# An antibody Fv against the Streptomyces protein Sle1_107

The surface covered on Sle1_107, a Streptomyces protein, consisted of an extended loop, a neighbouring patch of β-strands and a short helix. It offered a binder exposed backbone, several nonpolar side chains and charges of both signs. The structures and binding effects described here all came from computation, and none was measured.

The target sequence, which may be one domain of the protein: MARFQIVTTDDQAHTEGEPSFAFQSLGHDSVRLTTYDHDGDYVVLRYEHGLELSIPEHRIKHIATTPAA

The starting antibody Fv: VH: QVQLQESGPGLVKPSETLSLTCAVSGYSMNSGIAYGWIRQPPGKGLEWIGSIEVDGVRSYNPSLKSRVTISVDTSKNQFSLKLSSVTAADTAVYYCAGLRISRRDIDNWGQGTLVTVSS VL: QSVLTQPPSVSAAPGQKVTISCSGSSSIMSRINISWYQQLPGTAPKKLIYDNSKRASGIPDRFSGSKSGTSATLGITGLQTGDEADYYCGTVSLASAAVFGGGTKLEIK

Modelled complex:
């Protein structure tokens, strides 16, 4: 069960545990989004193997979370 | 026709921050273009440092990510690199580049600027 | 090991032909498009080939590219002394991450 989803202003969704194919040039066929952090004016999406994307907070539409079980 | 030009100090002392700016001209703003920094130590190969998209989304080489900040200023048509805590291993020619995502290639390169890390 | 592997050097005489390889794992190579860059001594890299086999604008047809299986190949025919350079294969991911092979030095003897 996903614990969070980050939706950007262009309506792209980044869901915990979902595979990303966006880092293939770095030798990873797919990597899963594991966590996020706020870092200044950015939300940092952290993937497996230390891969990350930093998204400006003004491009974040919302972050949905589910309560911990 | 897009043109890219690096600027910044050519000499940086160890432990300080390397700071470069790339001026972008001749391009039309559109999705699918990212702007990146690539370096080449003398006599060695090309190493991607990081990239930034026009909307501000950034990605970094995982080997450098703890020391790298890339930013964009669309009002000035510029993007920048800061690399903190430099050592002699960071001596390289630094290129700014235009990355065309749809073609999976680097469409444009700056002329490159040598940055030497030395006391 | 790097994602893309190139031989460190190749050599040939003027007028001959040469190929330069760029290899990677089958899973990665099936999902990426390879570009090729020429770096003349003391200059910035210049794009030769993109999308595996398409020549960049102004590049003569004696430069060719192909990709099959786990390998991509740059072919250069009619070698000239001005072709002495370093050649890099590379690609860019959807996350705007670039990678290059280690480069191949072409020596014209």
């Amino acid at each position: 069960m996903a614990r969070f989803q980050i939706v950007t202003t262009d309506d792209q969704a980044h869901t915990e545990g979902e595979p990303s194919f966006a880092f293939q040039s770095l030798g990873h066929d797919s990597v899963r989004l594991t966590t996020y952090d706020h870092d200044g004016d950015y939300v940092v999406l952290r993937y497996e193997h230390g891969l990350e994307l930093s998204i400006p907070e003004h491009r974040i539409k919302h972050i949905a979370t589910t309560p911990a079980a | 026709q897009v043109q890219l030009q690096e600027s910044g100090p050519g000499l940086v002392k160890p432990s300080e921050t390397l700071s470069l700016t790339c001026a972008v001209s001749g391009y039309s703003m559109n999705s699918g273009i990212a702007y990146g920094w690539i370096r080449q130590p003398p006599g060695k190969g090309l190493e991607w440092i990081g990239s930034i998209e026009v909307d501000g989304v950034r990605s970094y080489n995982p080997s450098l990510k703890s020391r790298v900040t890339i930013s964009v200023d669309t009002s000035k048509n510029q993007f920048s690199l800061k690399l903190s805590s430099v050592t002699a291993a960071d001596t390289a020619v630094y290129y700014c580049a235009g990355l065309r995502i749809s073609r999976r290639d680097i469409d444009n390169w700056g002329q490159g600027t040598l940055v030497t890390v030395s006391s | 090991q790097s994602v893309l592997t190139q031989p460190p050097s190749v050599s040939a005489a003027p007028g001959q032909k040469v190929t330069i390889s760029c290899s990677g794992s089958s899973s990665i190579m099936s999902r990426i498009n390879i570009s090729w860059y020429q770096q003349l001594p003391g200059t910035a890299p210049k794009k030769l080939i993109y999308d595996n086999s398409k020549r960049a604008s102004g590049i003569p047809d004696r430069f060719s590219g192909s990709k099959s299986g786990t390998s991509a190949t740059l072919g250069i025919t009619g070698l000239q002394t001005g072709d002495e350079a370093d050649y890099y294969c590379g690609t860019v991911s959807l996350a705007s991450a670039a990678v290059f092979g280690g480069g191949t030095k072409l020596e014209i003897k």

Binder residues carry the prefix VH or VL and are numbered sequentially along each chain, without an antibody numbering scheme. Residues with no prefix belong to the target. In each round, a script applied one or more mutations to the incumbent, the best design up to that point.

## The light chain and the A22–D29 loop

Round 1 combined VL I28N in CDR-L1 with VL L94I and VL A95S in CDR-L3, yielding a binder predicted to grip the target less firmly than the starting design. Neither version could be placed on the target with confidence, so contacts offered no explanation. The starting design remained the incumbent.

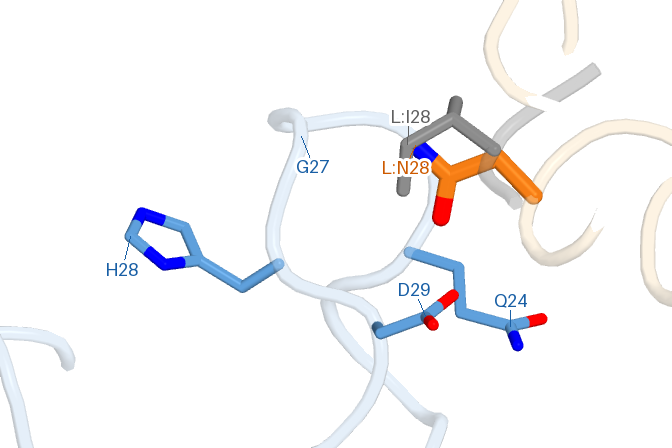
VL I28N near the target's Q24, G27, H28 and D29, with the old side chain gray, the new one orange and target residues blue. These views use one predicted model apiece and draw its polar contacts as dashes; the discussion ignores those that don't recur across predictions.

With VL I32L in CDR-L1, the binder of round 2 was predicted to bind more tightly. A well-defined binding mode emerged, in which the leucine lay against Q24 and S25. Leucine branches one carbon farther from the backbone than isoleucine, which may have eased the fit in this version of the binder, though there was no reliable earlier pose for comparison. The mutation was carried forward.

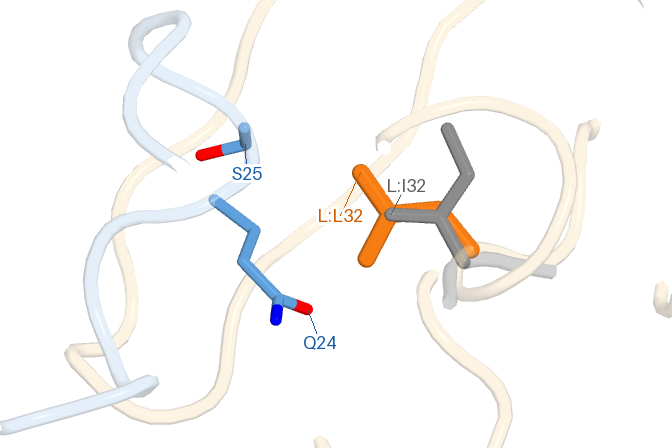
VL I32L beside the target's Q24 and S25.

Applied alone in round 3, VL L94I was predicted to be detrimental to binding. The leucine had rested on A22, whereas the isoleucine variant had no dependable placement. Branching next to the backbone may have suited this part of CDR-L3 poorly. The leucine stayed.

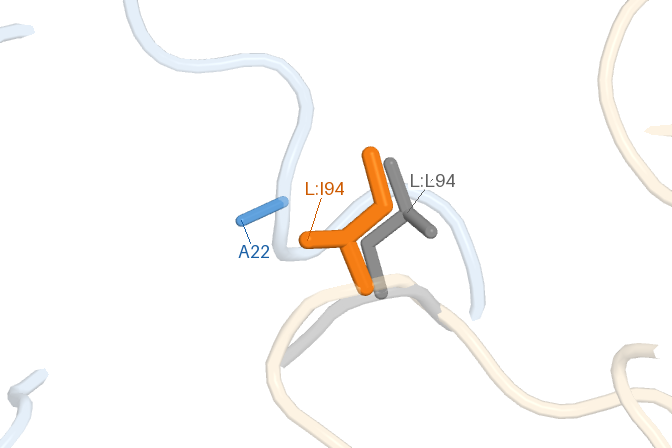
VL L94I beside the target's A22.

In round 4, VL T91V in CDR-L3 was computed to be worse than the incumbent. The threonine had only grazed S25, yet with valine the pose became uncertain. Because the two side chains are nearly the same shape, the hydroxyl may have mattered in these polar surroundings, although no hydrogen bond to the target had been seen. The mutation was dropped.

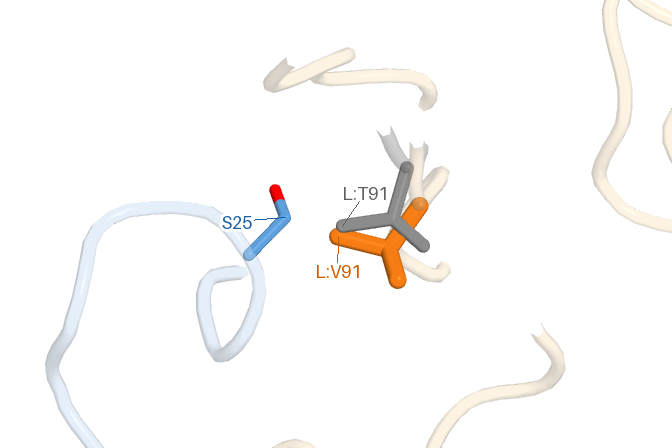
VL T91V beside the target's S25.

Round 5 introduced VL I28P, which gave a binder expected to hold the target less firmly. The isoleucine had just brushed Q24, and the proline sat against both Q24 and D29, but VL L32 lost its contact with S25. The proline ring restricts the backbone and may have reshaped CDR-L1 at a cost that outweighed the closer local fit. The incumbent stood.

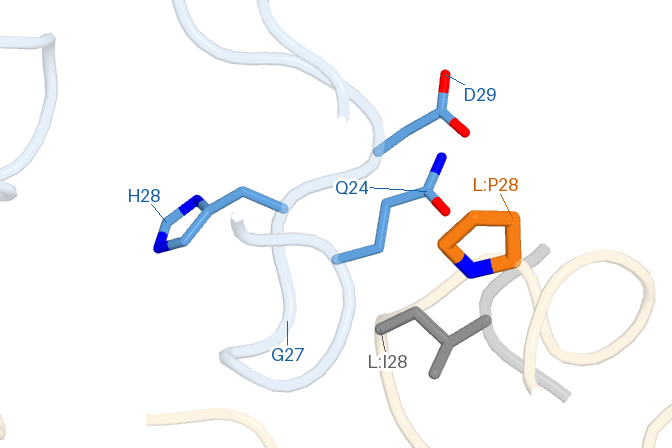
VL I28P with the target's Q24, G27, H28 and D29.

## CDR-H2 against the helix and strands

With VH D55Y, in round 6, the Fv was predicted to bind far more loosely. The aspartate had lain against R59 in the target's short helix and formed a salt bridge with it, while the tyrosine variant could not be positioned reliably. A bulky neutral ring cannot balance an arginine's charge as a carboxylate does, which probably accounted for much of the loss. The aspartate was kept.

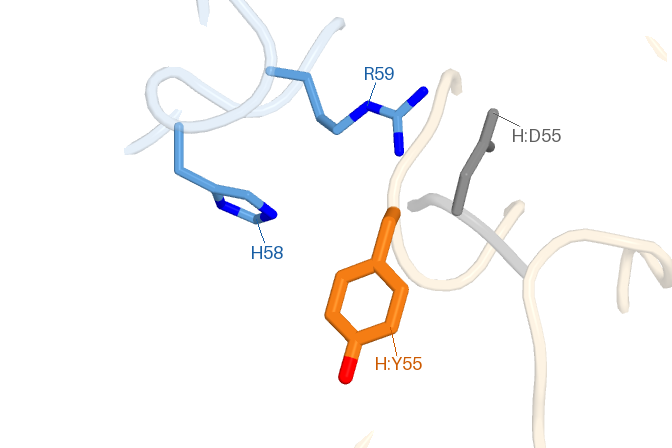
VH D55Y near the target's H58 and R59.

In round 7, VH S59I was predicted to be highly beneficial. The serine had made only glancing contact with E52 and L53. The isoleucine settled against F23, and nearby VH V57 gained contact with L53, although VL S93 no longer pressed on S25. A larger aliphatic side chain could cover nonpolar surface that serine had left exposed, a likely source of the gain. This design became the incumbent.

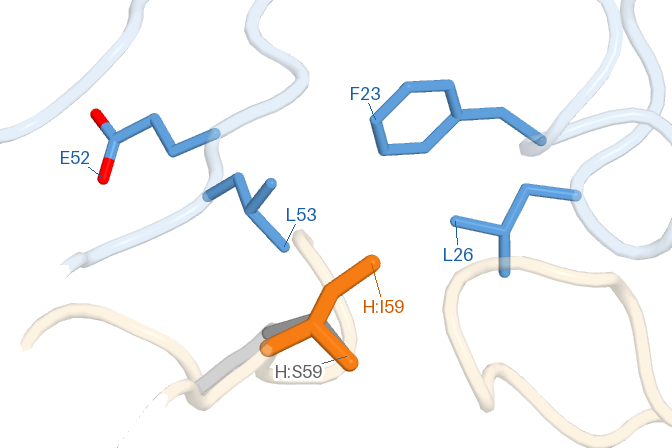
VH S59I among the target's F23, L26, E52 and L53.

## Side chains of CDR-L1 and CDR-L3

Round 8 brought together VL S27L, VL L32F and VL L94V, and the result was computed to be far worse than the incumbent. The original residues had touched D29, Q24 and A22, respectively, and the variant had no trustworthy pose. Leucine beside an acidic residue, a bulky ring at Q24 and a shorter, β-branched side chain at A22 were all plausible liabilities, but their effects could not be separated. None was retained.

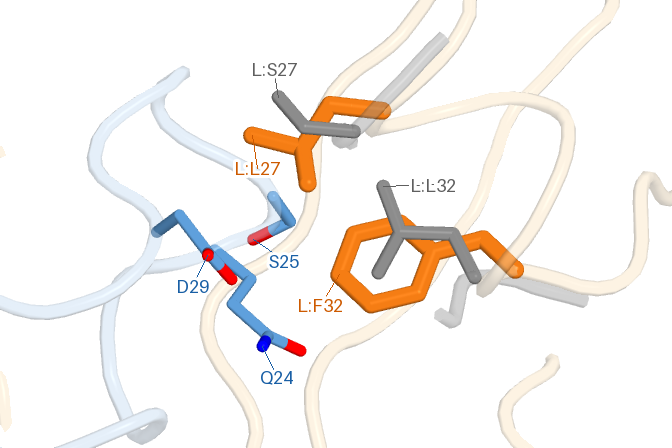
VL L32F and VL S27L with the target's Q24, S25 and D29.

VL A97S, in round 9, produced a binder with a far weaker predicted grip. The serine preserved the alanine's backbone hydrogen bond to S25 and its packing on L26, and even added a hydrogen bond to S25. Elsewhere in CDR-L3, however, VL S93 lost both its contact with F23 and its hydrogen bond to S25, and VL L94 came away from A22. The new hydroxyl may have competed for S25 and displaced the rest of the loop. The alanine remained.

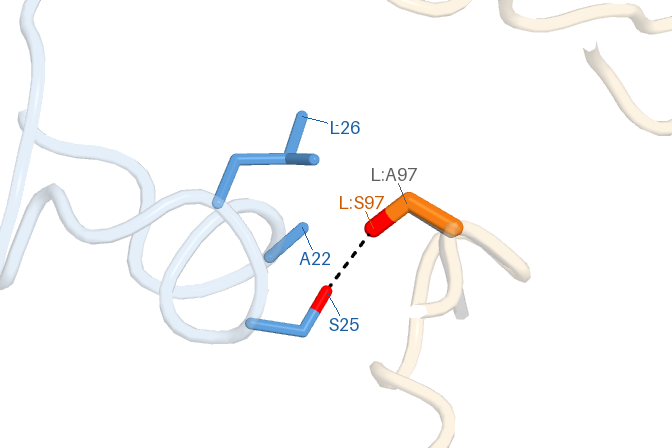
VL A97S near the target's A22, S25 and L26.

With VL M29F, in round 10, the binder was predicted to bind about as well as the incumbent. Neither side chain touched the target consistently, which may explain why an aromatic ring was tolerated. VL S93 regained its packing on S25 without evident benefit, and the mutation was not adopted.

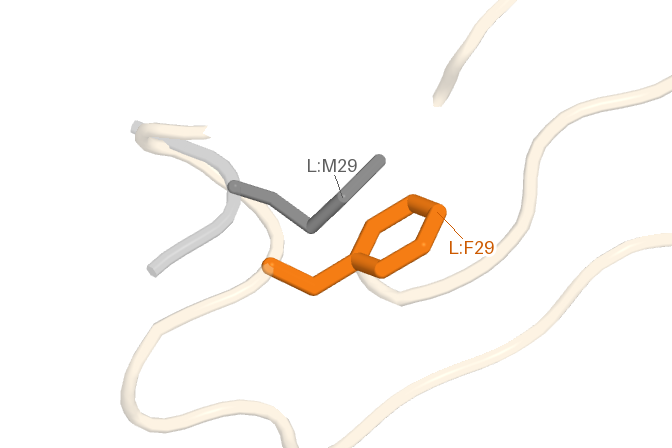
VL M29F, with no target residue close enough to be drawn.

## Across the heavy- and light-chain contacts

Applied together in round 11, VH D55Q, VH R58N and VL R31P were predicted to be severely detrimental. In the incumbent, VH D55 had paired with R59 and VL R31 had leaned on Q24. VH R58 had packed on Y42 and S54, hydrogen-bonding to Y42 and, backbone to backbone, to S54. No clear binding mode survived. Losing the acid at VH 55 was consistent with round 6, but the shorter side chain at VH 58 or the proline in CDR-L1 could also have contributed. The set was discarded.

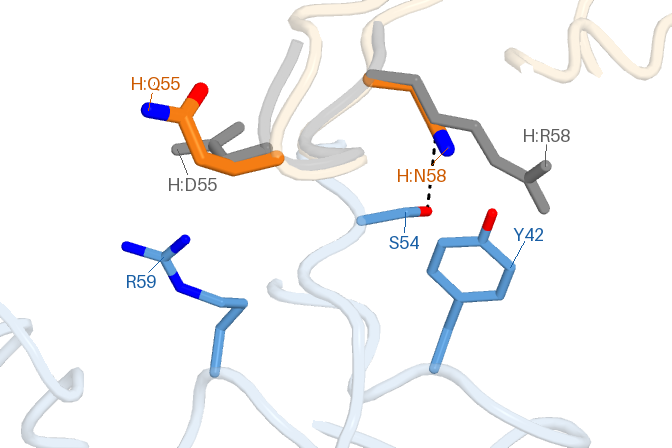
VH R58N and VH D55Q with the target's Y42, S54 and R59.

Round 12 tested the reversion VL L32I, which was computed to be roughly equivalent to the incumbent. The leucine's packing on Q24 dwindled to a light touch with isoleucine. The advantage seen in round 2 therefore appeared to depend on context, perhaps mattering less once VH I59 helped to seat the binder. The incumbent kept its leucine.

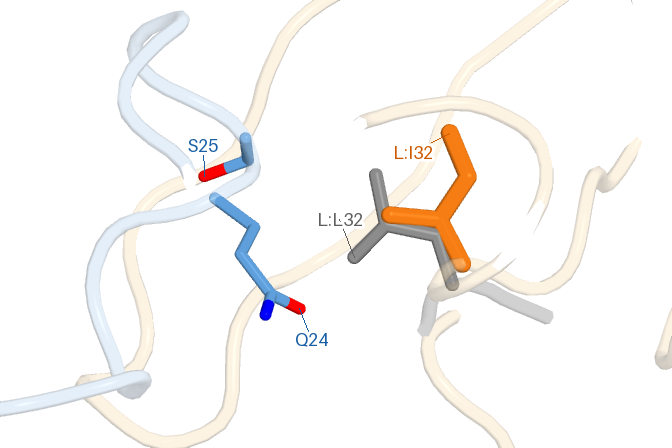
VL L32I beside the target's Q24 and S25.

In round 13, VL I28M yielded a binder predicted to grip less firmly. By now the isoleucine rested on G27, whereas the methionine merely skimmed Q24 and S25. VL S93 again lost its contact with F23 and its hydrogen bond to S25. The longer, more flexible side chain seemed to fit this site less snugly, with effects reaching into CDR-L3, and it was not kept.

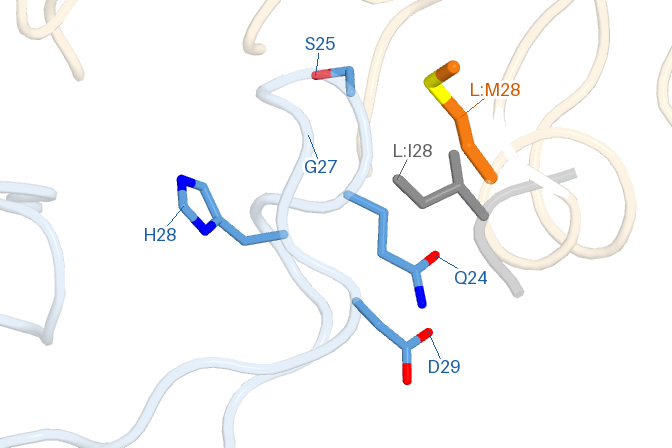
VL I28M with the target's Q24, S25, G27, H28 and D29.

With VH V57T, VH D105S and VL R31K, the binder of round 14 was predicted to bind more tightly. At VH 57, threonine kept the valine's contact with L53 but gave up that with I55. VH 105, in CDR-H3, had no lasting target contact before or after. At VL 31, lysine still packed on Q24 and added a salt bridge to D29. That charge pair was an attractive explanation, but no variant isolated it. All three mutations passed into the new incumbent.

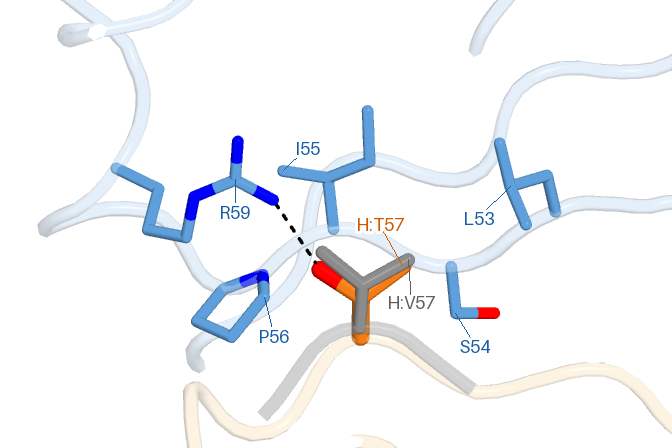
VH V57T near the target's L53, S54, I55, P56 and R59.

Applied to this incumbent in round 15, VL L94I was again predicted to be detrimental. The isoleucine still reached A22, but VL S93 and VL A95 both lost contact with F23, and the backbone hydrogen bond between VL A95 and A22 disappeared. This supported the inference from round 3 that β-branching here disturbed the way CDR-L3 met the target loop. The leucine was retained.

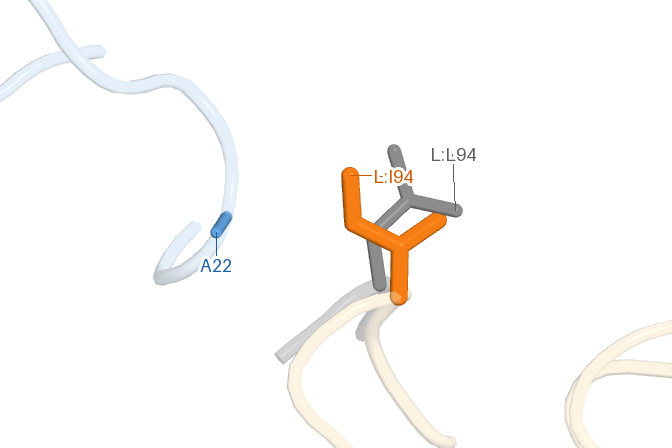
VL L94I with the target's A22.

Round 16 combined VH D55Y, VL L32N and VL L94Y, and was computed to be far worse than the incumbent. VH Y55 lay against R59 and made a backbone hydrogen bond to it, but the salt bridge was gone. VL N32 kept the contact with Q24 and hydrogen-bonded to the backbone of Q24 and S25. VL Y94 spread from A22 onto F21 and hydrogen-bonded to the A22 backbone.

Elsewhere, packing appeared between VH R58 and S54, VH I59 and L53, and VL K31 and D29, while VL V3 left L26 and VL I28 left H28 and D29. Round 6 made VH D55Y the leading suspect, though the other mutations were never tested alone. The incumbent was unchanged.

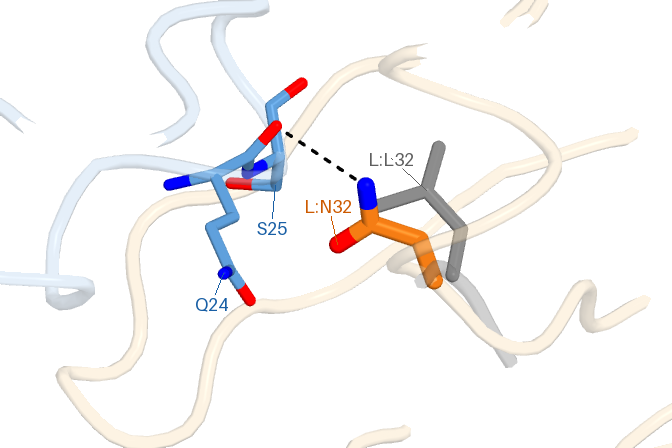
VL L32N beside the target's Q24 and S25.

## The assembled complex

The best design overall came from round 14 and carried VH V57T, VH S59I, VH D105S, VL R31K and VL I32L. It had a confidently modelled interface and was predicted to bind far better than the starting Fv.

Its sequence: VH: QVQLQESGPGLVKPSETLSLTCAVSGYSMNSGIAYGWIRQPPGKGLEWIGSIEVDGTRIYNPSLKSRVTISVDTSKNQFSLKLSSVTAADTAVYYCAGLRISRRSIDNWGQGTLVTVSS VL: QSVLTQPPSVSAAPGQKVTISCSGSSSIMSKLNISWYQQLPGTAPKKLIYDNSKRASGIPDRFSGSKSGTSATLGITGLQTGDEADYYCGTVSLASAAVFGGGTKLEIK

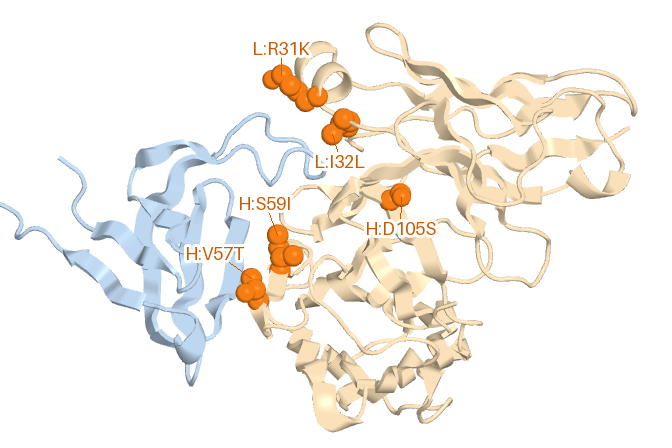
The whole final complex, with the target pale blue, the binder pale orange and side chains that differ from the start shown as orange spheres.

## What the target asked of a binder

On the heavy chain, the predictions favored an acid at VH 55 facing R59 and an aliphatic side chain at VH 59 against F23. The best model also placed VH T57 on L53 and used VH R58 to engage Y42 and the S54 backbone. Framework residues, which were never varied, extended the interface: VH K65 paired with E52 despite the nearby positive charge of R46, and VH W48, VH P62 and VL V3 gathered around L26.

Along the target loop, the predictions favored keeping CDR-L3 intact, with threonine at VL 91, leucine at VL 94 and alanine at VL 97, while VL S93 and VL A95 held A22 and F23. In CDR-L1 they favored isoleucine at VL 28 and leucine, or later equally isoleucine, at VL 32. Lysine at VL 31 complemented D29, though its own contribution remained unproven.

The changes to avoid, by these predictions, were loss of the charge at VH 55, β-branching at VL 94, valine at VL 91, a hydroxyl at VL 97, and proline or methionine at VL 28. A new local contact was repeatedly a poor bargain when established contacts around it gave way.